User: What surface does this 89-residue minibinder cover on its target, a cupin from Acidobacteriota?

Target: MKDEQNTNKPEWLESLDAVIAAPEHHKVLLENERVRVLDTRITPGASTPVHTHRWSSVLYILGMSNFVRFDADGNVVFDSRTAQGLPPAGTILWSPPLPAHFVKNVGDGEIRVISVELKD

Starting binder: GKKKLSKEELIEAMAEAMYKVAKEFGVDVDENGYFDVEDVEELKELLVKLVDYLEDELGATPEEIREYFSFLNFKSEEEYEEFMASFIH

Backbone model:
């Protein structure tokens, strides 16, 4: 069967795709040949499973909370509590593809982001 | 012949596109490019239409779209890079 992306690198294993590996946190709102739109939610205290995002995306922040990002081995890569602040609701951001990682919500609010993943 | 927009011209065109698309959804965009959409389905439709417009009407590549949103969200280059590092690493 033909590879959908003509890319099948180890860090983009299908089993680690955000929707496959972390289905409770990533709901598909729309998918076609050009885009996949995700509704991402991480409730206070929750950690996602290890997953990837293979495409670049445009993000809209519906809600943000302090979080800790870990690499696949569980090393801390980023702790938002050390940053100058969190992006407010209504912020639009761009994200590159993200290799294997997981995120823990260490704040009091729900992290909720709508992303438009750009397949080309 | 295609005519390539300069970086500054493309940024301006994408800013205009954001206002134009948001206006079609009855959504106000402030002077910093922020807007508030309460309905997730409407937000999804707005975002998809915005991306489609940037690609189809302006001919922006994913790289140029990336550059625009990086520009839009700068308070400083260091601050943006520090935050976005959590998505890269």
């Amino acid at each position: 069967m033909k590879d959908e992306q003509n890319t099948n690198k180890p860090e983009w294993l299908e089993s680690l795709d955000a929707v496959i590996a972390a289905p409770e946190h990533h709901k598909v709102l729309l998918e076609n040949e050009r885009v996949r739109v995700l509704d991402t939610r991480i409730t206070p205290g929750a950690s996602t499973p290890v997953h990837t995002h293979r495409w670049s995306s445009v993000l809209y922040i519906l809600g943000m909370s302090n979080f800790v990002r870990f690499d696949a081995d569980g090393n801390v890569v980023f702790d938002s509590r050390t940053a100058q602040g969190l992006p407010p609701a209504g912020t639009i951001l761009w994200s590159p593809p993200l290799p294997a990682h997981f995120v823990k919500n260490v704040g009091d609010g729900e992290i909720r982001v709508i992303s438009v993943e750009l397949k080309d | 012949g295609k005519k390539k927009l300069s970086k500054e011209e493309l940024i301006e065109a994408m800013a205009e596109a954001m206002y134009k698309v948001a206006k079609e959804f009855g959504v106000d965009v402030d002077e910093n490019g922020y807007f508030d959409v309460e309905d997730v389905e409407e937000l999804k439709e707005l975002l998809v239409k915005l991306v489609d417009y940037l690609e189809d009407e302006l001919g922006a590549t994913p790289e140029e779209i990336r550059e625009y949103f990086s520009f839009l969200n700068f308070k400083s280059e260091e601050e943006y890079e520090e935050f976005m590092a959590s998505f890269i690493h």

Model: It covers a largely hydrophobic stretch of strands, including target Val58, Tyr60, Ile92, Trp94 and Ile114, with Arg34 offering a positive charge from a loop. All structures and effects on binding here are computed, and none has been tested experimentally.

User: Call the best design so far the parent. Imagine a candidate differing from it only by A85G/F87L/I88P. How would its affinity compare?

Model: Its predicted affinity is higher. In the binder's tail, Ile88 only grazes target Leu98, whereas Pro88 nestles against Met64, Phe67 and Ile111. Binder Leu87 meets target Ser95, giving up Phe87's contact with Leu59 and backbone hydrogen bond to Arg69, which the new Gly85 brushes. Proline's hydrophobic contacts may help, but no change is isolated. All three carry forward.

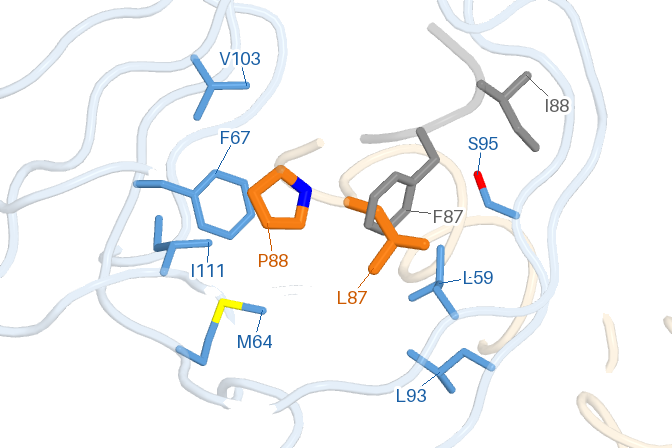
F87L/I88P near target Leu59, Met64, Phe67, Ser95 and Ile111, with old side chains overlaid in gray, new ones orange and target residues blue. Only one of the repeated predictions is pictured each time, with dashes for its possible hydrogen bonds; some don't hold up in repeat predictions, and the text doesn't count them.

User: True or false: relative to the parent, F69Y would favor binding.

Model: False; it is predicted to disfavor binding strongly. Phe69, on binder helix 3, sits among target Val58, Ile92, Leu93 and Trp94. The candidate has no reliable placement, but tyrosine adds only a hydroxyl, so this greasy site probably lacks the room or a hydrogen-bond partner for it.

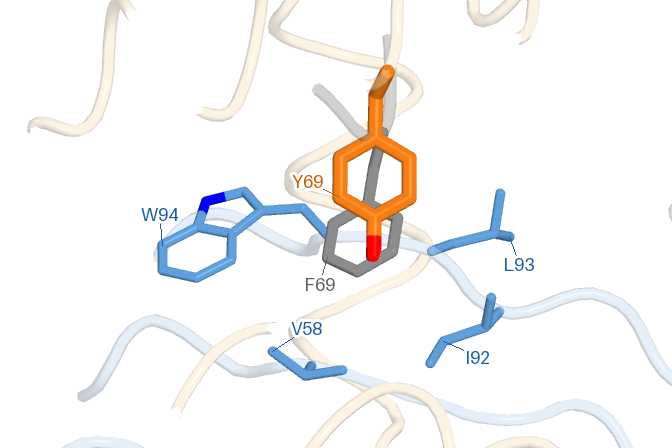
F69Y overlaid on the parent's pose, beside target Val58, Ile92, Leu93 and Trp94.

User: Is the L47V/D52H/N73Q candidate a poorer binder than the parent?

Model: Yes, far poorer in the prediction, with its position unresolved. In the parent, binder Leu47 rests on target Tyr60, Ile114 and Val116, binder Asp52 forms a salt bridge with target Arg34, and binder Asn73 hydrogen-bonds to the backbone of target Ile92. Valine's shorter reach, the lost charge or glutamine's extra length could each contribute.

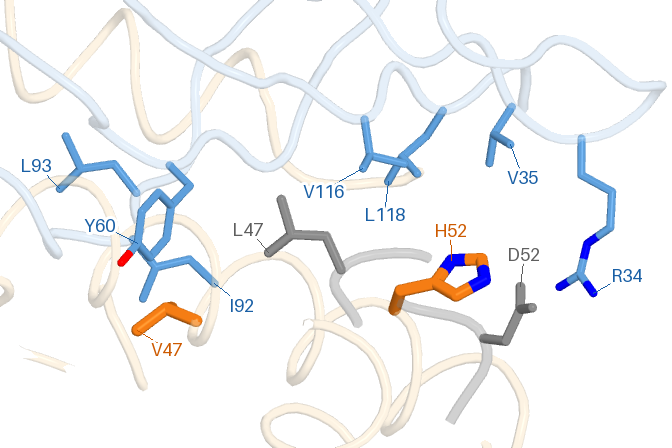
L47V/D52H overlaid on the parent's pose, near target Arg34, Tyr60 and Val116.

User: Does V40L/V51M/F74Y make the binder stickier?

Model: No, it is predicted to be much less sticky. On binder helix 2, Val40 skims target residues including Leu29 and Ile114, while Val51 fits against Val58 and Leu118. Binder Phe74, in a loop, has no consistent partner. Larger side chains might crowd the interface, though no dependable arrangement emerges to show this.

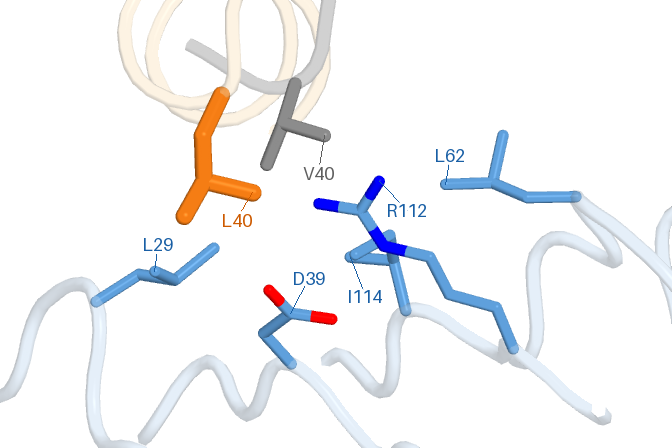
V40L with target Leu29, Asp39, Leu62, Arg112 and Ile114.

User: After I65M/R66K/F69Y, does the binder attach better?

Model: No, it is expected to attach far less well, and where it would sit is unclear. All three original residues, on binder helix 3, touch target Trp94. F69Y alone produces a large setback and could explain this one, so little can be inferred about the other changes.

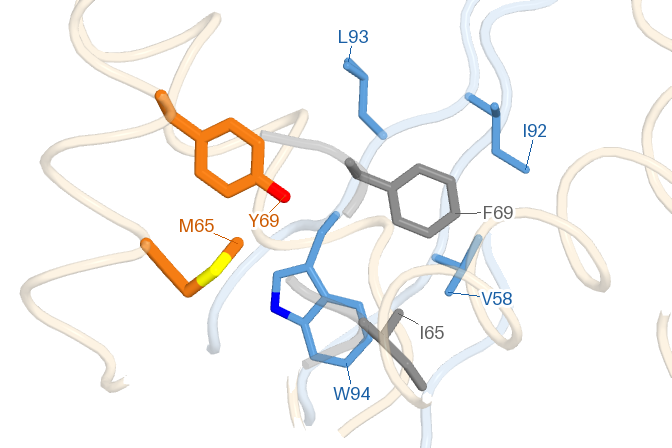
I65M/F69Y overlaid on the parent's pose, near target Val58, Ile92 and Trp94.

User: Choose one label for M84P/S86G/H89Q: beneficial, detrimental or neutral.

Model: Strongly detrimental to predicted binding, leaving no trustworthy complex. The parent's terminal His89 contacts target His53, Leu59 and Leu98, hydrogen-bonds to Ser95, and makes a backbone hydrogen bond with His101. Binder Met84 and Ser86 touch target Pro96 and Phe78, respectively. Glutamine may replace the ring poorly, while proline could distort helix 4 and glycine loosen the tail.

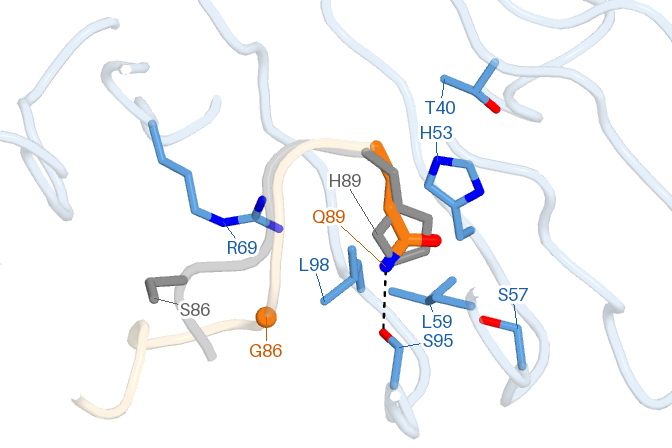
S86G/H89Q near target His53, Leu59, Arg69, Ser95 and Leu98.

User: Imagine the parent with only P62L added. How would affinity compare?

Model: Modelled affinity is higher. Pro62, on binder helix 3, touches target Trp94; leucine keeps that contact and also reaches Leu118 and Asp120. Its longer nonpolar side chain plausibly covers more surface, outweighing a lost contact between binder Lys44 and target Leu30. This candidate becomes the parent.

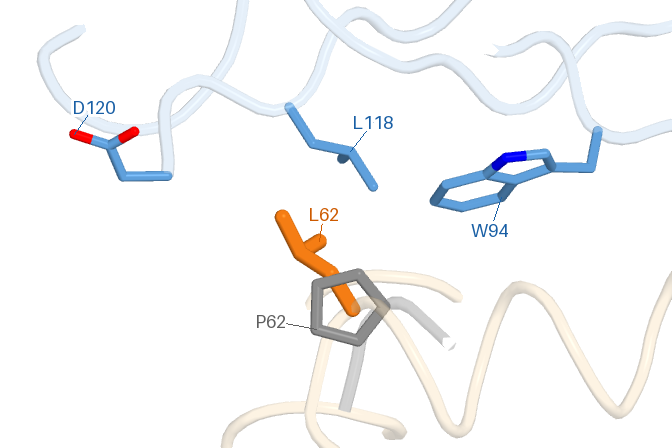
P62L with target Trp94, Leu118 and Asp120.

User: True or false: F35L/E55P/H89F would favor binding.

Model: False; computed binding is much weaker, and the new contacts are uncertain. In the parent, loop residue Phe35 lies against target Tyr60, with a backbone hydrogen bond, and binder Glu55 pairs with target Arg34. Leucine removes an aromatic face, and proline removes the charge and may bend helix 2. Phenylalanine cannot reproduce the side-chain hydrogen bonds from binder His89 to target His53 and Ser95. Any of these could matter.

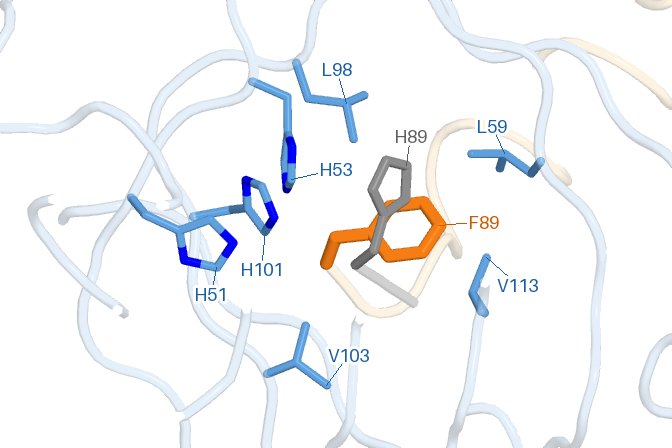
H89F among target His51, His53, Leu59, Leu98 and His101.

User: Is L47E/V51P/R66Y a poorer binder than the parent?

Model: Yes, a far poorer one by prediction, without a credible docked position. Binder Leu47 and Val51 cover the patch that includes target Val58, Tyr60, Val116 and Leu118. Glutamate would probably bury a charge there, and proline could disrupt helix 2. The effect of replacing binder Arg66, against target Trp94, cannot be separated out.

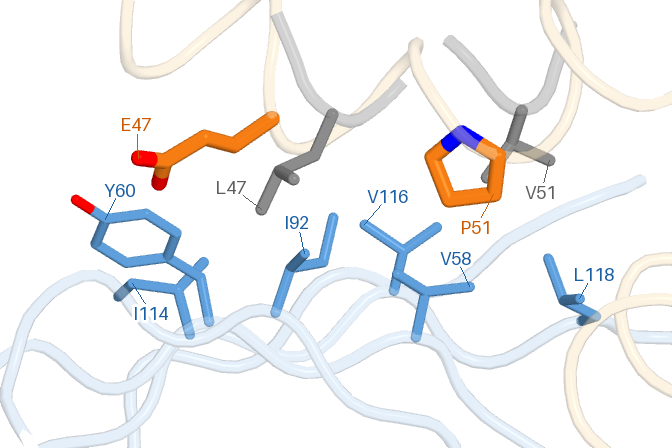
L47E/V51P overlaid on the parent's pose, near target Val58, Tyr60, Val116 and Leu118.

User: Does F83Q/M84P/L87F make it stickier?

Model: No, it is modelled as much less sticky, with no settled fit. The parent's Phe83 and Met84, on helix 4, meet target Leu93 and Pro96, while its Leu87 meets Ser95 and Leu98. A polar glutamine and a helix-breaking proline may undo that packing. Both candidates containing M84P fare badly, but neither isolates it.

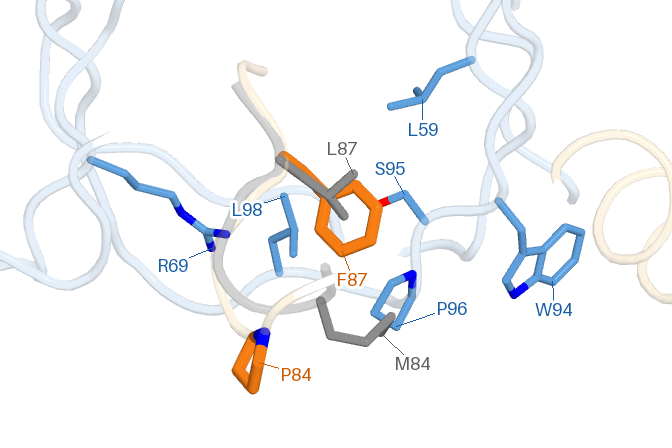
M84P/L87F near target Arg69, Ser95, Pro96 and Leu98.

User: Would the binder attach better after F35W/L43G/N73E?

Model: No, predicted attachment is far weaker, and the geometry is undetermined. Binder Leu43, on helix 2, lies against target Tyr60, Leu62 and Ile114, and glycine removes that side chain altogether. Tryptophan might crowd target Tyr60, where binder Phe35 sits. Unlike binder Asn73, a charged glutamate cannot donate a side-chain hydrogen bond to the backbone of target Ile92.

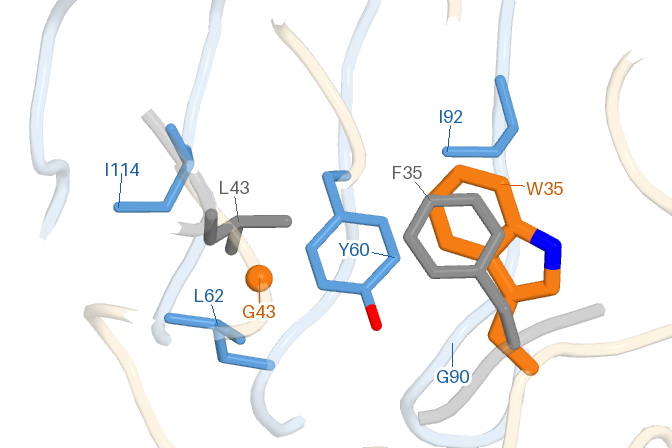
F35W/L43G near target Tyr60, Leu62, Ile92 and Ile114.

User: Is L43I beneficial, detrimental or neutral?

Model: Detrimental to predicted binding. Binder Ile43 keeps leucine's target partners, Tyr60, Leu62 and Ile114, and binder Tyr34 and Val40 even gain contacts with target Gly90 and Ile114, respectively. The contacts do not explain the decline. Isoleucine branches closer to the backbone, which may suit this helix less well.

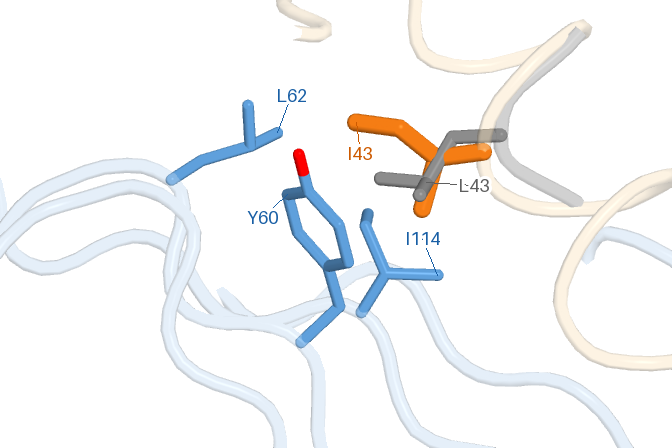
L43I with target Tyr60, Leu62 and Ile114.

User: Suppose a candidate differs from the parent by Y34V/F35E/L47W. How does its affinity compare?

Model: Its computed affinity is much lower, and it cannot be placed with assurance. The parent's Tyr34 touches target Pro88 and Thr91, while its Phe35 and Leu47 both lean on target Tyr60. Valine shortens the loop's reach, glutamate puts charge beside an aromatic ring, and tryptophan may overfill leucine's space. Their individual effects are unknown.

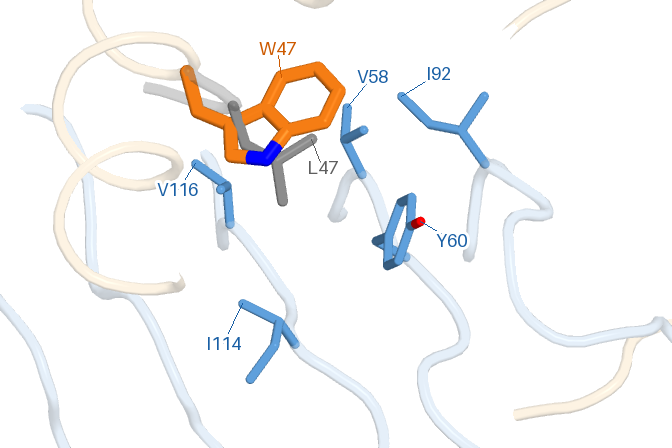
L47W overlaid on the parent's pose, near target Tyr60, Ile114 and Val116.

User: True or false: L47Y/D52Y/L87M would favor binding.

Model: False; it is expected to weaken binding greatly, with no clear bound arrangement. Tyrosine may be too bulky or polar for binder Leu47's site by target Tyr60 and Val116, and it cannot keep binder Asp52's salt bridge to target Arg34. These changes obscure whatever methionine does in place of binder Leu87, beside target Ser95 and Leu98.

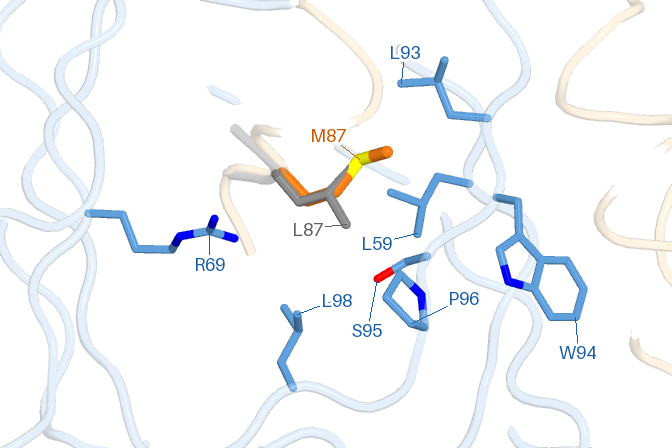
L87M near target Leu59, Arg69, Ser95 and Leu98.

User: Is K44V/S70I/S86G a poorer binder than the parent?

Model: No, it is predicted to be a better one. On binder helix 3, Ser70 has no lasting contact, whereas Ile70 meets target Trp94. On helix 2, Val44 keeps Lys44's contact with target Val37 but loses Leu29. Binder Gly86 only brushes target Phe67 and Phe78, the latter formerly Ser86's partner. Binder Leu47 and Asn73 also lose touch with target Ile114 and Leu93, respectively. Extra hydrophobic cover on the tryptophan may outweigh these losses, though the changes come together. All three carry forward.

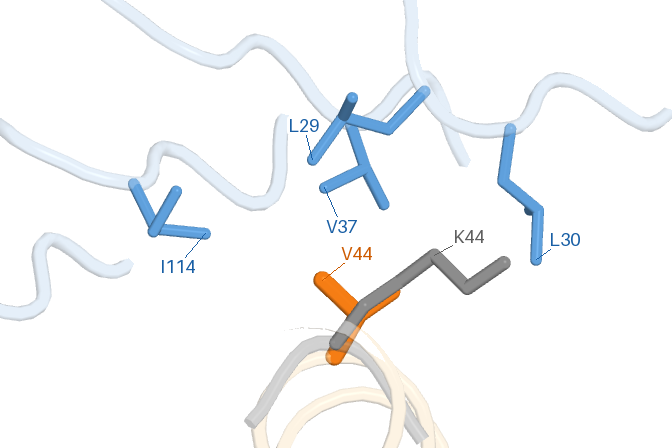
K44V with target Leu29, Leu30, Val37 and Ile114.

User: Does Y34G make this parent stickier?

Model: No, it is predicted to be about equally sticky. The binder loop loses tyrosine's contacts with target Thr91 and Ile92, but glycine forms a backbone-to-backbone hydrogen bond with target Gly90, which may compensate. The parent keeps Tyr34.

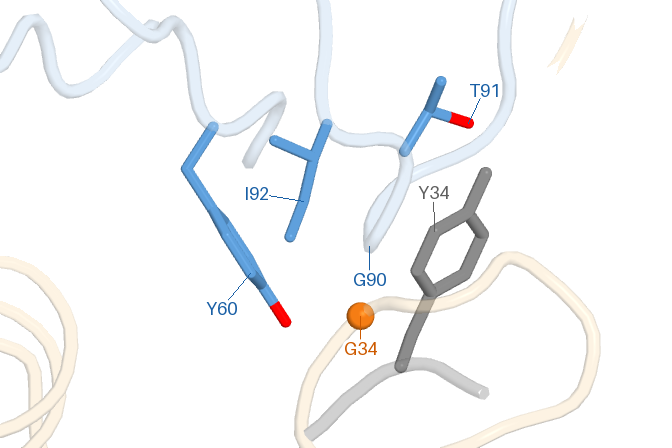
Y34G with target Tyr60, Gly90, Thr91 and Ile92.

User: After E55L, does the binder attach better than before?

Model: No, it is expected to attach less well. Leu55, on binder helix 2, still touches target Arg34 but loses glutamate's salt bridge, suggesting that charge matters here. Binder Leu62 also loses target Trp94, while binder Tyr34 gains target Gly90. The parent keeps Glu55.

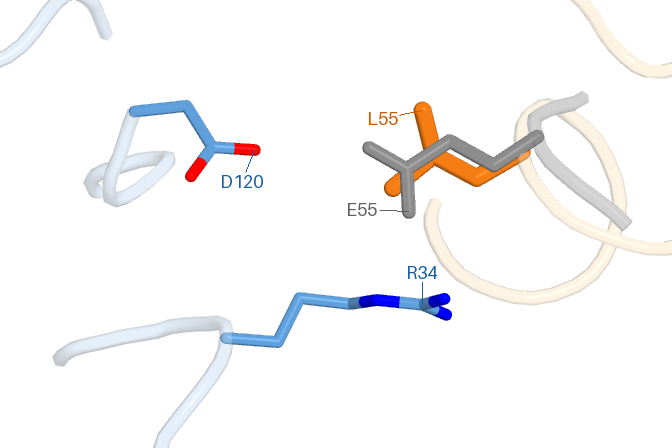
E55L with target Arg34 and Asp120.

User: Which design is best overall?

Model: The one carrying K44V/P62L/S70I/A85G/S86G/F87L/I88P. It is predicted to bind far better than the starting design, with a confidently modelled interface.

Its sequence: GKKKLSKEELIEAMAEAMYKVAKEFGVDVDENGYFDVEDVEELVELLVKLVDYLEDELGATLEEIREYFIFLNFKSEEEYEEFMGGLPH

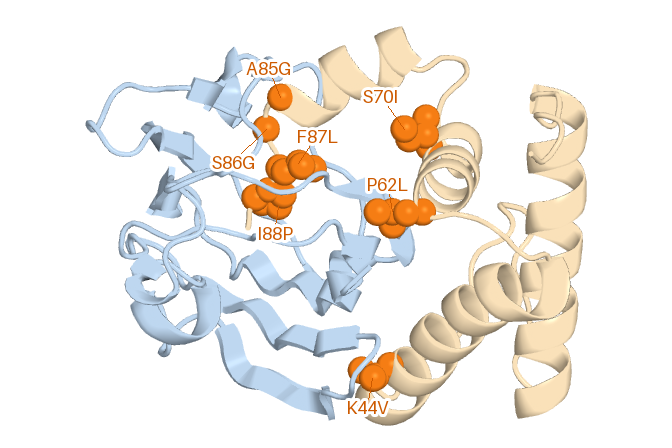
The final complex, with the target pale blue, the binder pale orange and side chains that differ from the start as orange spheres.

User: What does this target want from a binder?

Model: The predictions favor closely fitted hydrophobic side chains over its strands. Binder Leu43, Leu47 and Val51 cover target Tyr60, Val116 and Leu118, while binder Leu62, Ile65, Arg66, Phe69 and Ile70 surround target Trp94. Single changes support leucine over proline at binder position 62, leucine over isoleucine at 43, and especially phenylalanine over tyrosine at 69. The ring of binder Tyr34 appears dispensable.

Around that core, the favored design has acidic Asp52, Glu55 and Asp56 facing target Arg34, and Asn73 bonding to the backbone of target Ile92. Its tail sets Pro88 against target Met64 and Phe67, and His89 in hydrogen bonds with target His53 and Ser95.

The predictions argue against giving up binder Glu55's charge. Less certainly, since the evidence comes from combined changes, they discourage replacing binder His89, putting charge or large rings at position 47, and introducing proline at helical positions 51, 55 or 84.